The target was the delta subunit of a 4Fe-4S ferredoxin (iron-sulfur binding domain protein).

Target sequence: MEKVKLSVERCKGCYLCIEACKKDAISLSDYTNKKGFVTIKVDEEKCIQCGACYTMCPDLVFEIL

Starting minibinder sequence: SRLEEFIDLIVKFFERMFGDNFKKNGKNFKSFLEKLLNKYVKNPGFDKEELAAEIKEAMEELGIEADEDDQESIMAVITRPIIFLNQ

All structures and outcomes described here were computed from models of the binding interface, not measured.

## Design 1: position 13

Mutating the binder from F to M at position 13 weakened predicted binding. In helix 1, F13 had rested against the target's L16. The methionine variant could not be placed reliably, so the cost of losing the ring could not be traced to particular contacts. The starting design remained the template.

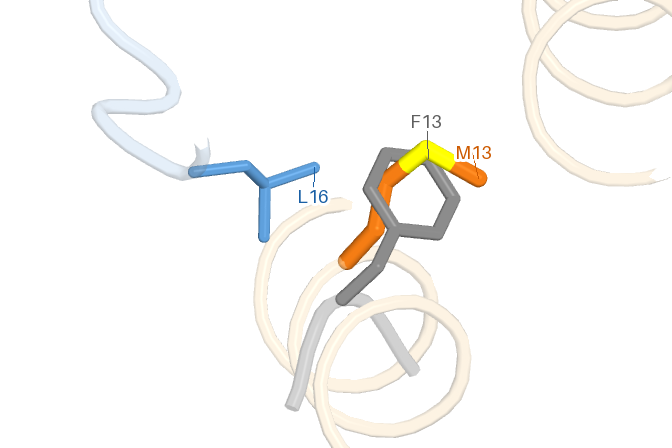
F to M at position 13 is shown near L16, with the old side chain gray, the new one orange and target residues blue. Dashes in these pictures mark polar contacts in a single prediction; only those that persist from model to model count as bonds in the text.

## Design 2: position 69

The mutation D to E at position 69, in helix 4, was computed to be favorable. It lengthened the side chain while preserving its negative charge. Neither residue touched the target consistently, leaving the gain unexplained. This design became the template.

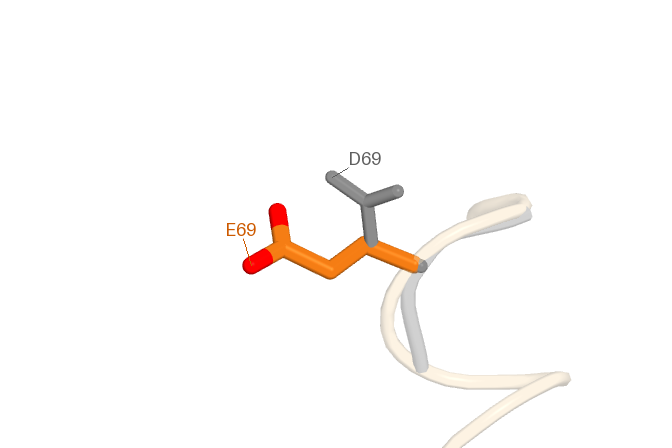
D to E at position 69 is shown with the old binder laid onto the new pose and no target residue close enough to draw.

## Design 3: position 10

With I to Y at position 10, predicted affinity fell sharply. I10, in helix 1, had only grazed the target's M56, and the variant had no dependable binding arrangement. A large ring with a hydroxyl group may have fitted poorly in space suited to a smaller, nonpolar side chain. I10 was retained.

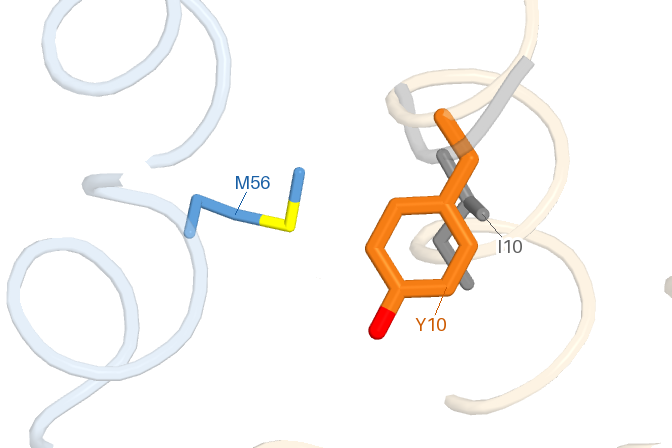
I to Y at position 10 is shown beside the target's M56.

## Design 4: position 10

Changing I to H at position 10 also made predicted binding much weaker, and again the model was uncertain. Histidine is smaller than tyrosine, but both are flat and carry polar atoms. Their shared outcome suggested that the site beside the target's M56 preferred an aliphatic side chain. The template was unchanged.

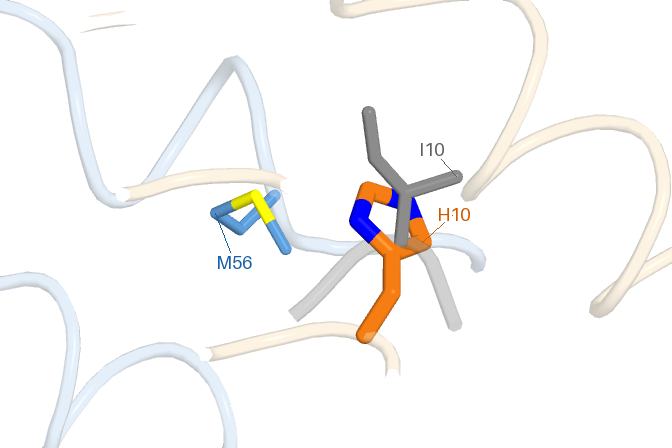
I to H at position 10 is shown with the target's M56.

## Design 5: position 29

Predicted affinity increased with F to M at position 29, in helix 2. Neither the ring nor its flexible replacement maintained contact with the target. An adjustment within the binder was possible, but the contacts offered no explanation. M29 joined E69 in the template.

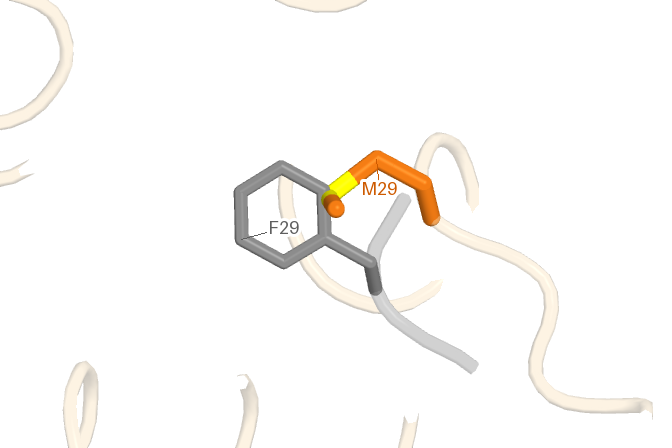
F to M at position 29 is shown with no target residue close enough to draw.

## Design 6: position 30

The mutation K to R at position 30 left predicted binding about the same. Both residues were positively charged, and neither engaged the target steadily from helix 2. Elsewhere, the binder's E69 gained a salt bridge to the target's K12, without evident net benefit. The mutation was not kept.

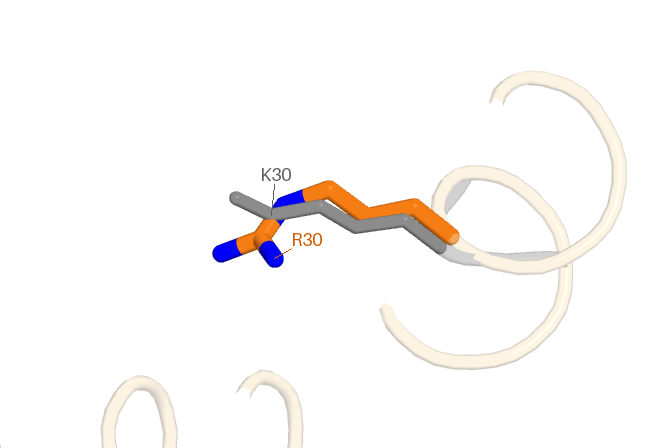
K to R at position 30 is shown without any nearby target residue.

## Design 7: position 9

Changing L to F at position 9 was computed to be strongly unfavorable. From helix 1, L9 had nestled among the target's E19, A20 and M56. No trustworthy arrangement emerged with phenylalanine. Since both residues are hydrophobic, shape was the likelier problem, with the rigid ring perhaps crowding a site that leucine already filled. L9 stayed.

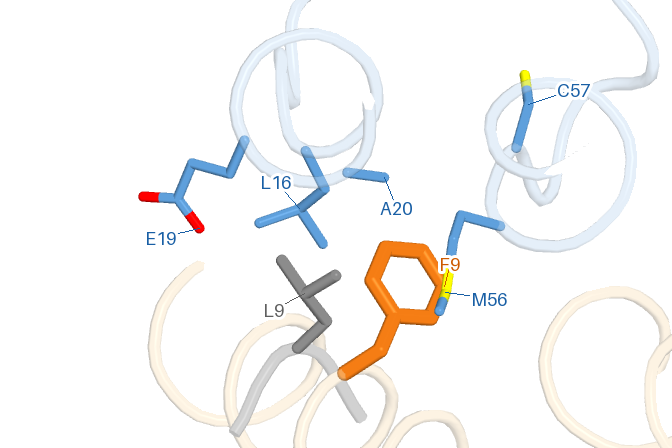
L to F at position 9 is shown among the target's L16, E19, A20, M56 and C57.

## Design 8: position 84

Predicted binding was far weaker after the mutation F to N at position 84. In helix 4, F84 had lain across the target's C50, G51 and A52, where small side chains leave room for a broad ring. Short, polar asparagine probably could not cover this surface, although the variant's placement was uncertain. The template kept F84.

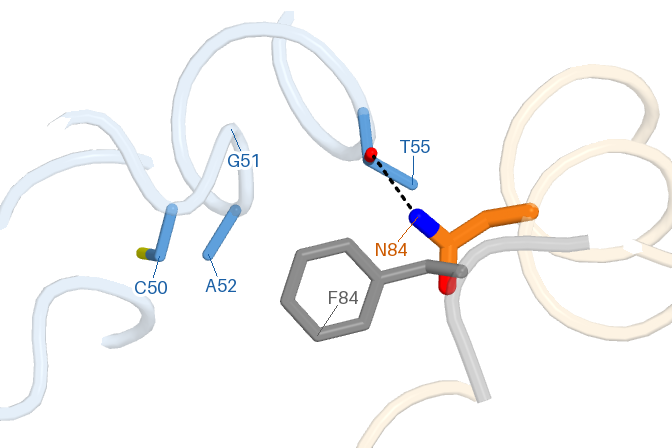
F to N at position 84 is shown with the target's C50, G51, A52 and T55.

## Design 9: position 73

The mutation S to M at position 73 greatly decreased predicted affinity. S73, in helix 4, had just brushed the target's P58, and the variant could not be positioned with confidence. A light contact need not mean spare room, and the longer side chain may have obstructed the helix's approach. Serine was retained.

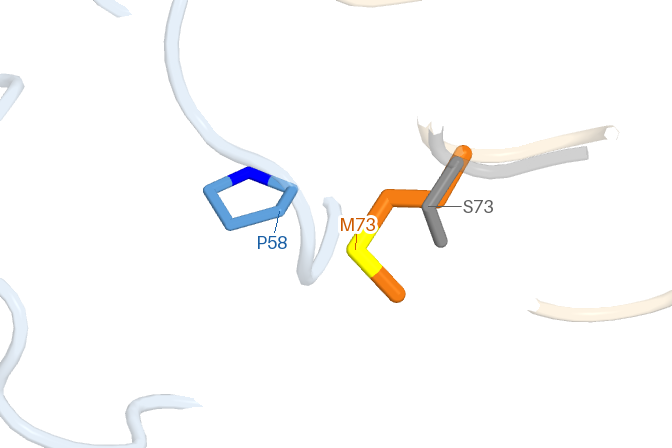
S to M at position 73 is shown near the target's P58, with the variant laid onto the earlier design's pose.

## Design 10: position 12

Replacing the binder's K with L at position 12 made predicted binding much weaker. This helix 1 lysine had lain alongside the target's E19 and formed a salt bridge with it. Leucine cannot pair with a carboxylate, a plausible cause of the decline, though the variant gave no reliable model. The mutation was discarded.

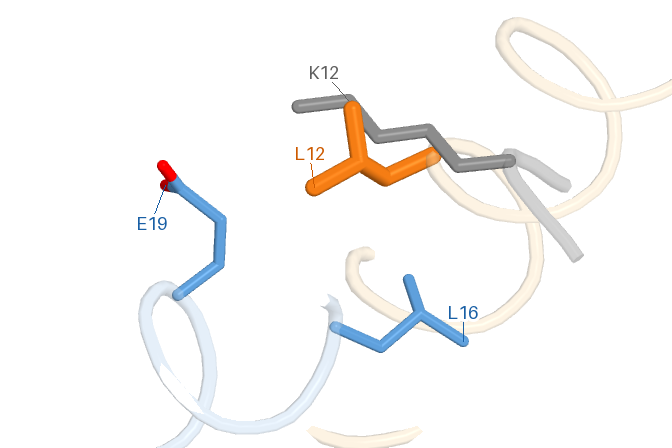
K to L at binder position 12 is shown near the target's L16 and E19.

## Design 11: positions 25 and 81

Together, N to H at position 25 and P to T at position 81 increased predicted affinity. Position 25, in helix 2, had no lasting target contact before or after. In helix 4, P81 had pressed against the target's T55, which T81 only skimmed. Meanwhile, the binder's F6 reached the target's A52, and its R80 gained a hydrogen bond to the T55 backbone. The binder's E5 and F84 lost their packing against the target's K22 and C50, respectively.

Proline lacks the backbone NH used in helical hydrogen bonding, so replacing it may have let helix 4 settle differently. Neither mutation was tested alone, however, so neither could be credited. Both entered the template.

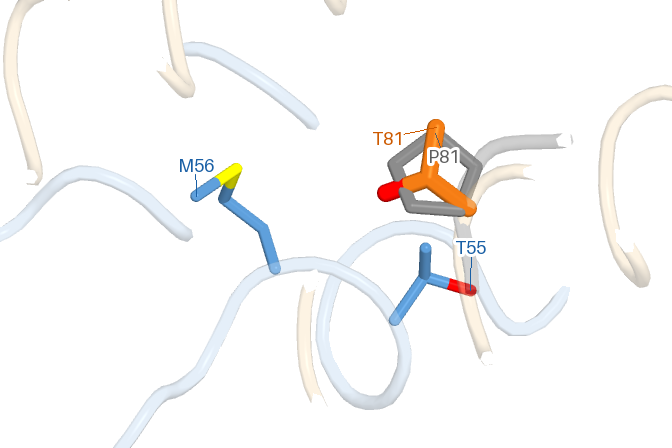
P to T at position 81 is shown with the target's T55 and M56.

## Design 12: position 13

On the current template, F to M at position 13 strengthened predicted binding. F13 now touched the target's L16 and P58, and M13 preserved both contacts. The binder's R16 gained a salt bridge to the target's E19, while its S73 settled against P58 and hydrogen-bonded to that residue's backbone. Flexible methionine may have allowed these neighbors to fit more closely.

The same mutation had been computed to be unfavorable in design 1, so its effect evidently depended on the mutations accumulated since. This design became the template.

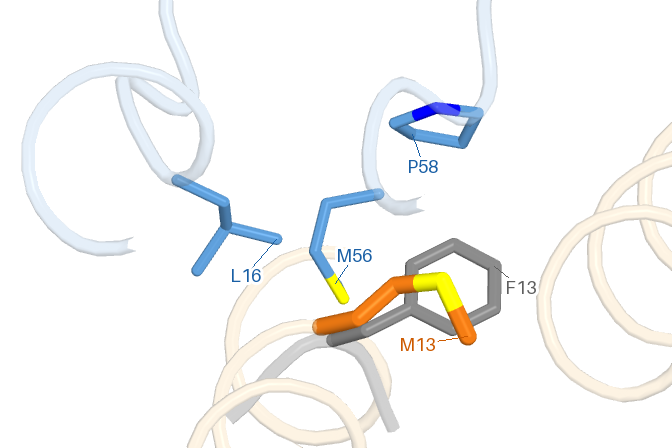
F to M at position 13 is shown with the target's L16, M56 and P58.

## Design 13: positions 4 and 64

Combining E to M at position 4 with I to L at position 64 left predicted affinity essentially unchanged. Neither site, in helix 1 and a loop respectively, held a contact with the target in either design. The binder's R16 lost its salt bridge to the target's E19, with little apparent consequence. Neither mutation was kept.

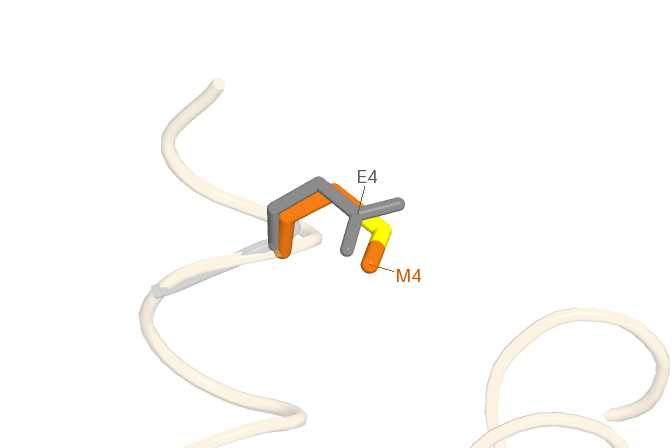
E to M at position 4 is shown with no target residue close enough to draw.

## Design 14: position 84

The mutation F to M at position 84 was computed to be unfavorable. F84 had covered the target's G51, A52 and T55, whereas M84 touched only T55. The binder's R2 also lost its hydrogen bond to the backbone of the target's A20. Taken with the asparagine result, this suggested that the site needed breadth as well as hydrophobicity. F84 remained.

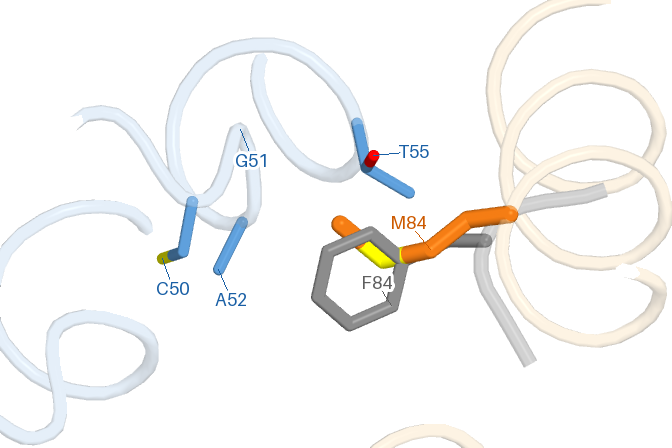
F to M at position 84 is shown beside the target's C50, G51, A52 and T55.

## Design 15: positions 22 and 84

Predicted affinity decreased when F to V at position 22 accompanied F to M at position 84. Binder position 22, in helix 2, made no persistent target contact with either residue. M84 touched the target's G51 and T55 but missed A52, and the binder's R2 lost its contacts with the target's A20 and K22. M84 alone had already weakened predicted binding, so the part played by V22 was unclear. The template stood.

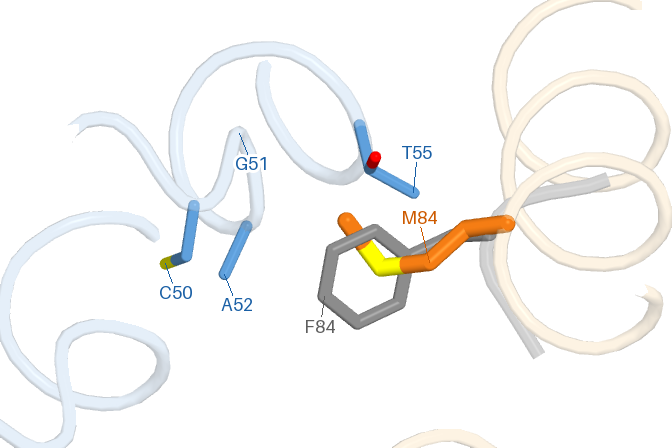
F to M at position 84 is shown near the target's C50, G51, A52 and T55.

## Design 16: position 42

Changing K to R at position 42 was computed to be roughly neutral. The exchange conserved the charge at a helix 2 site that had no stable target contact with either side chain. It was not carried forward.

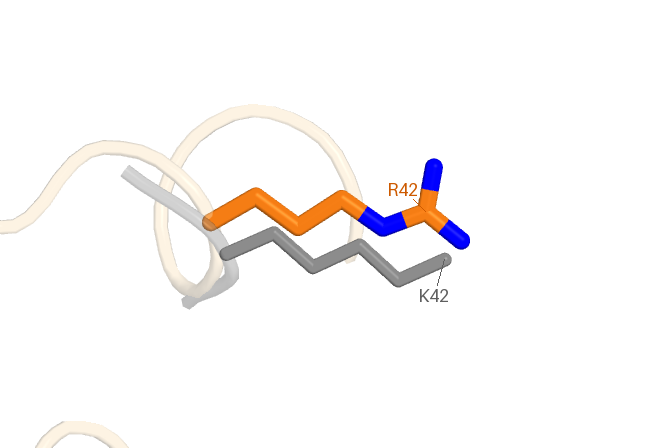
K to R at position 42 is shown without any nearby target residue.

## Design 17: position 47

With D to S at position 47, predicted binding hardly changed. The mutation removed a negative charge from a loop, but neither residue engaged the target consistently. The template kept D47.

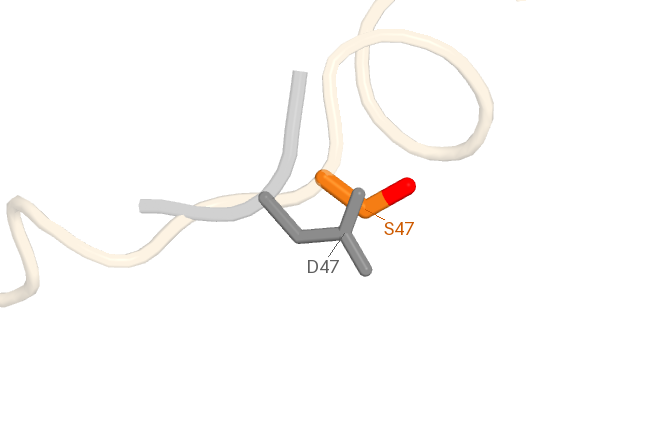
D to S at position 47 is shown with no target residue close enough to draw.

## Design 18: positions 2 and 84

Pairing R to M at position 2 with F to M at position 84 weakened predicted binding. In helix 1, R2 had hydrogen-bonded to the backbone of the target's A20 and leaned against its K22, despite their like charges. M2 removed that possible repulsion but kept neither contact. M84 again held only the target's T55, giving up G51 and A52, so the decline could not be assigned to M2. Both mutations were dropped.

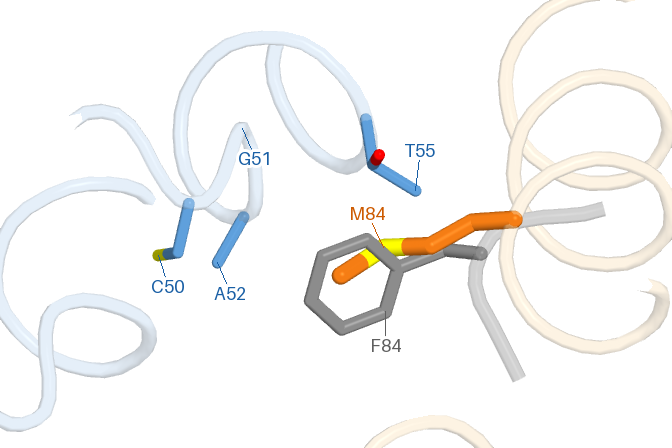
F to M at position 84 is shown with the target's C50, G51, A52 and T55.

## What the predictions favored

Design 12 was the best overall, with a confidently modelled interface and far stronger predicted binding than the starting design. It differed by M13, H25, M29, E69 and T81.

Final sequence: SRLEEFIDLIVKMFERMFGDNFKKHGKNMKSFLEKLLNKYVKNPGFDKEELAAEIKEAMEELGIEADEEDQESIMAVITRTIIFLNQ

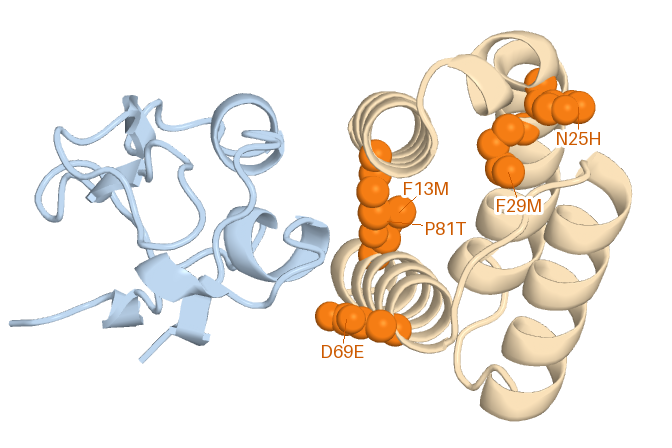
The final complex is shown with the target pale blue, the binder pale orange and side chains that differ from the start as orange spheres.

Helices 1 and 4 carried the interface. The predictions favored nonpolar binder residues around the target's M56, supplied by F6, L9, I10 and V77, and a broad ring at position 84 over the target's G51, A52 and T55. Methionine at position 13 suited the target's L16 and P58, though only in the later template. Beside P58, a small, hydrogen-bonding serine was preferred at position 73.

Polar contacts completed the site. The binder's K12 and R16 offered positive charge to the target's E19, and its E5 paired with the target's K22. Binder arginines also bonded to the target's backbone: R2 at A20, R16 at C14, and R80 at Y54, T55 and C57. Of these charged residues, only K12 was mutated alone.

The predictions argued against rings at binder positions 9 and 10, a long side chain at 73, loss of the positive charge at 12, and replacement of the ring at 84 with a narrower or polar side chain.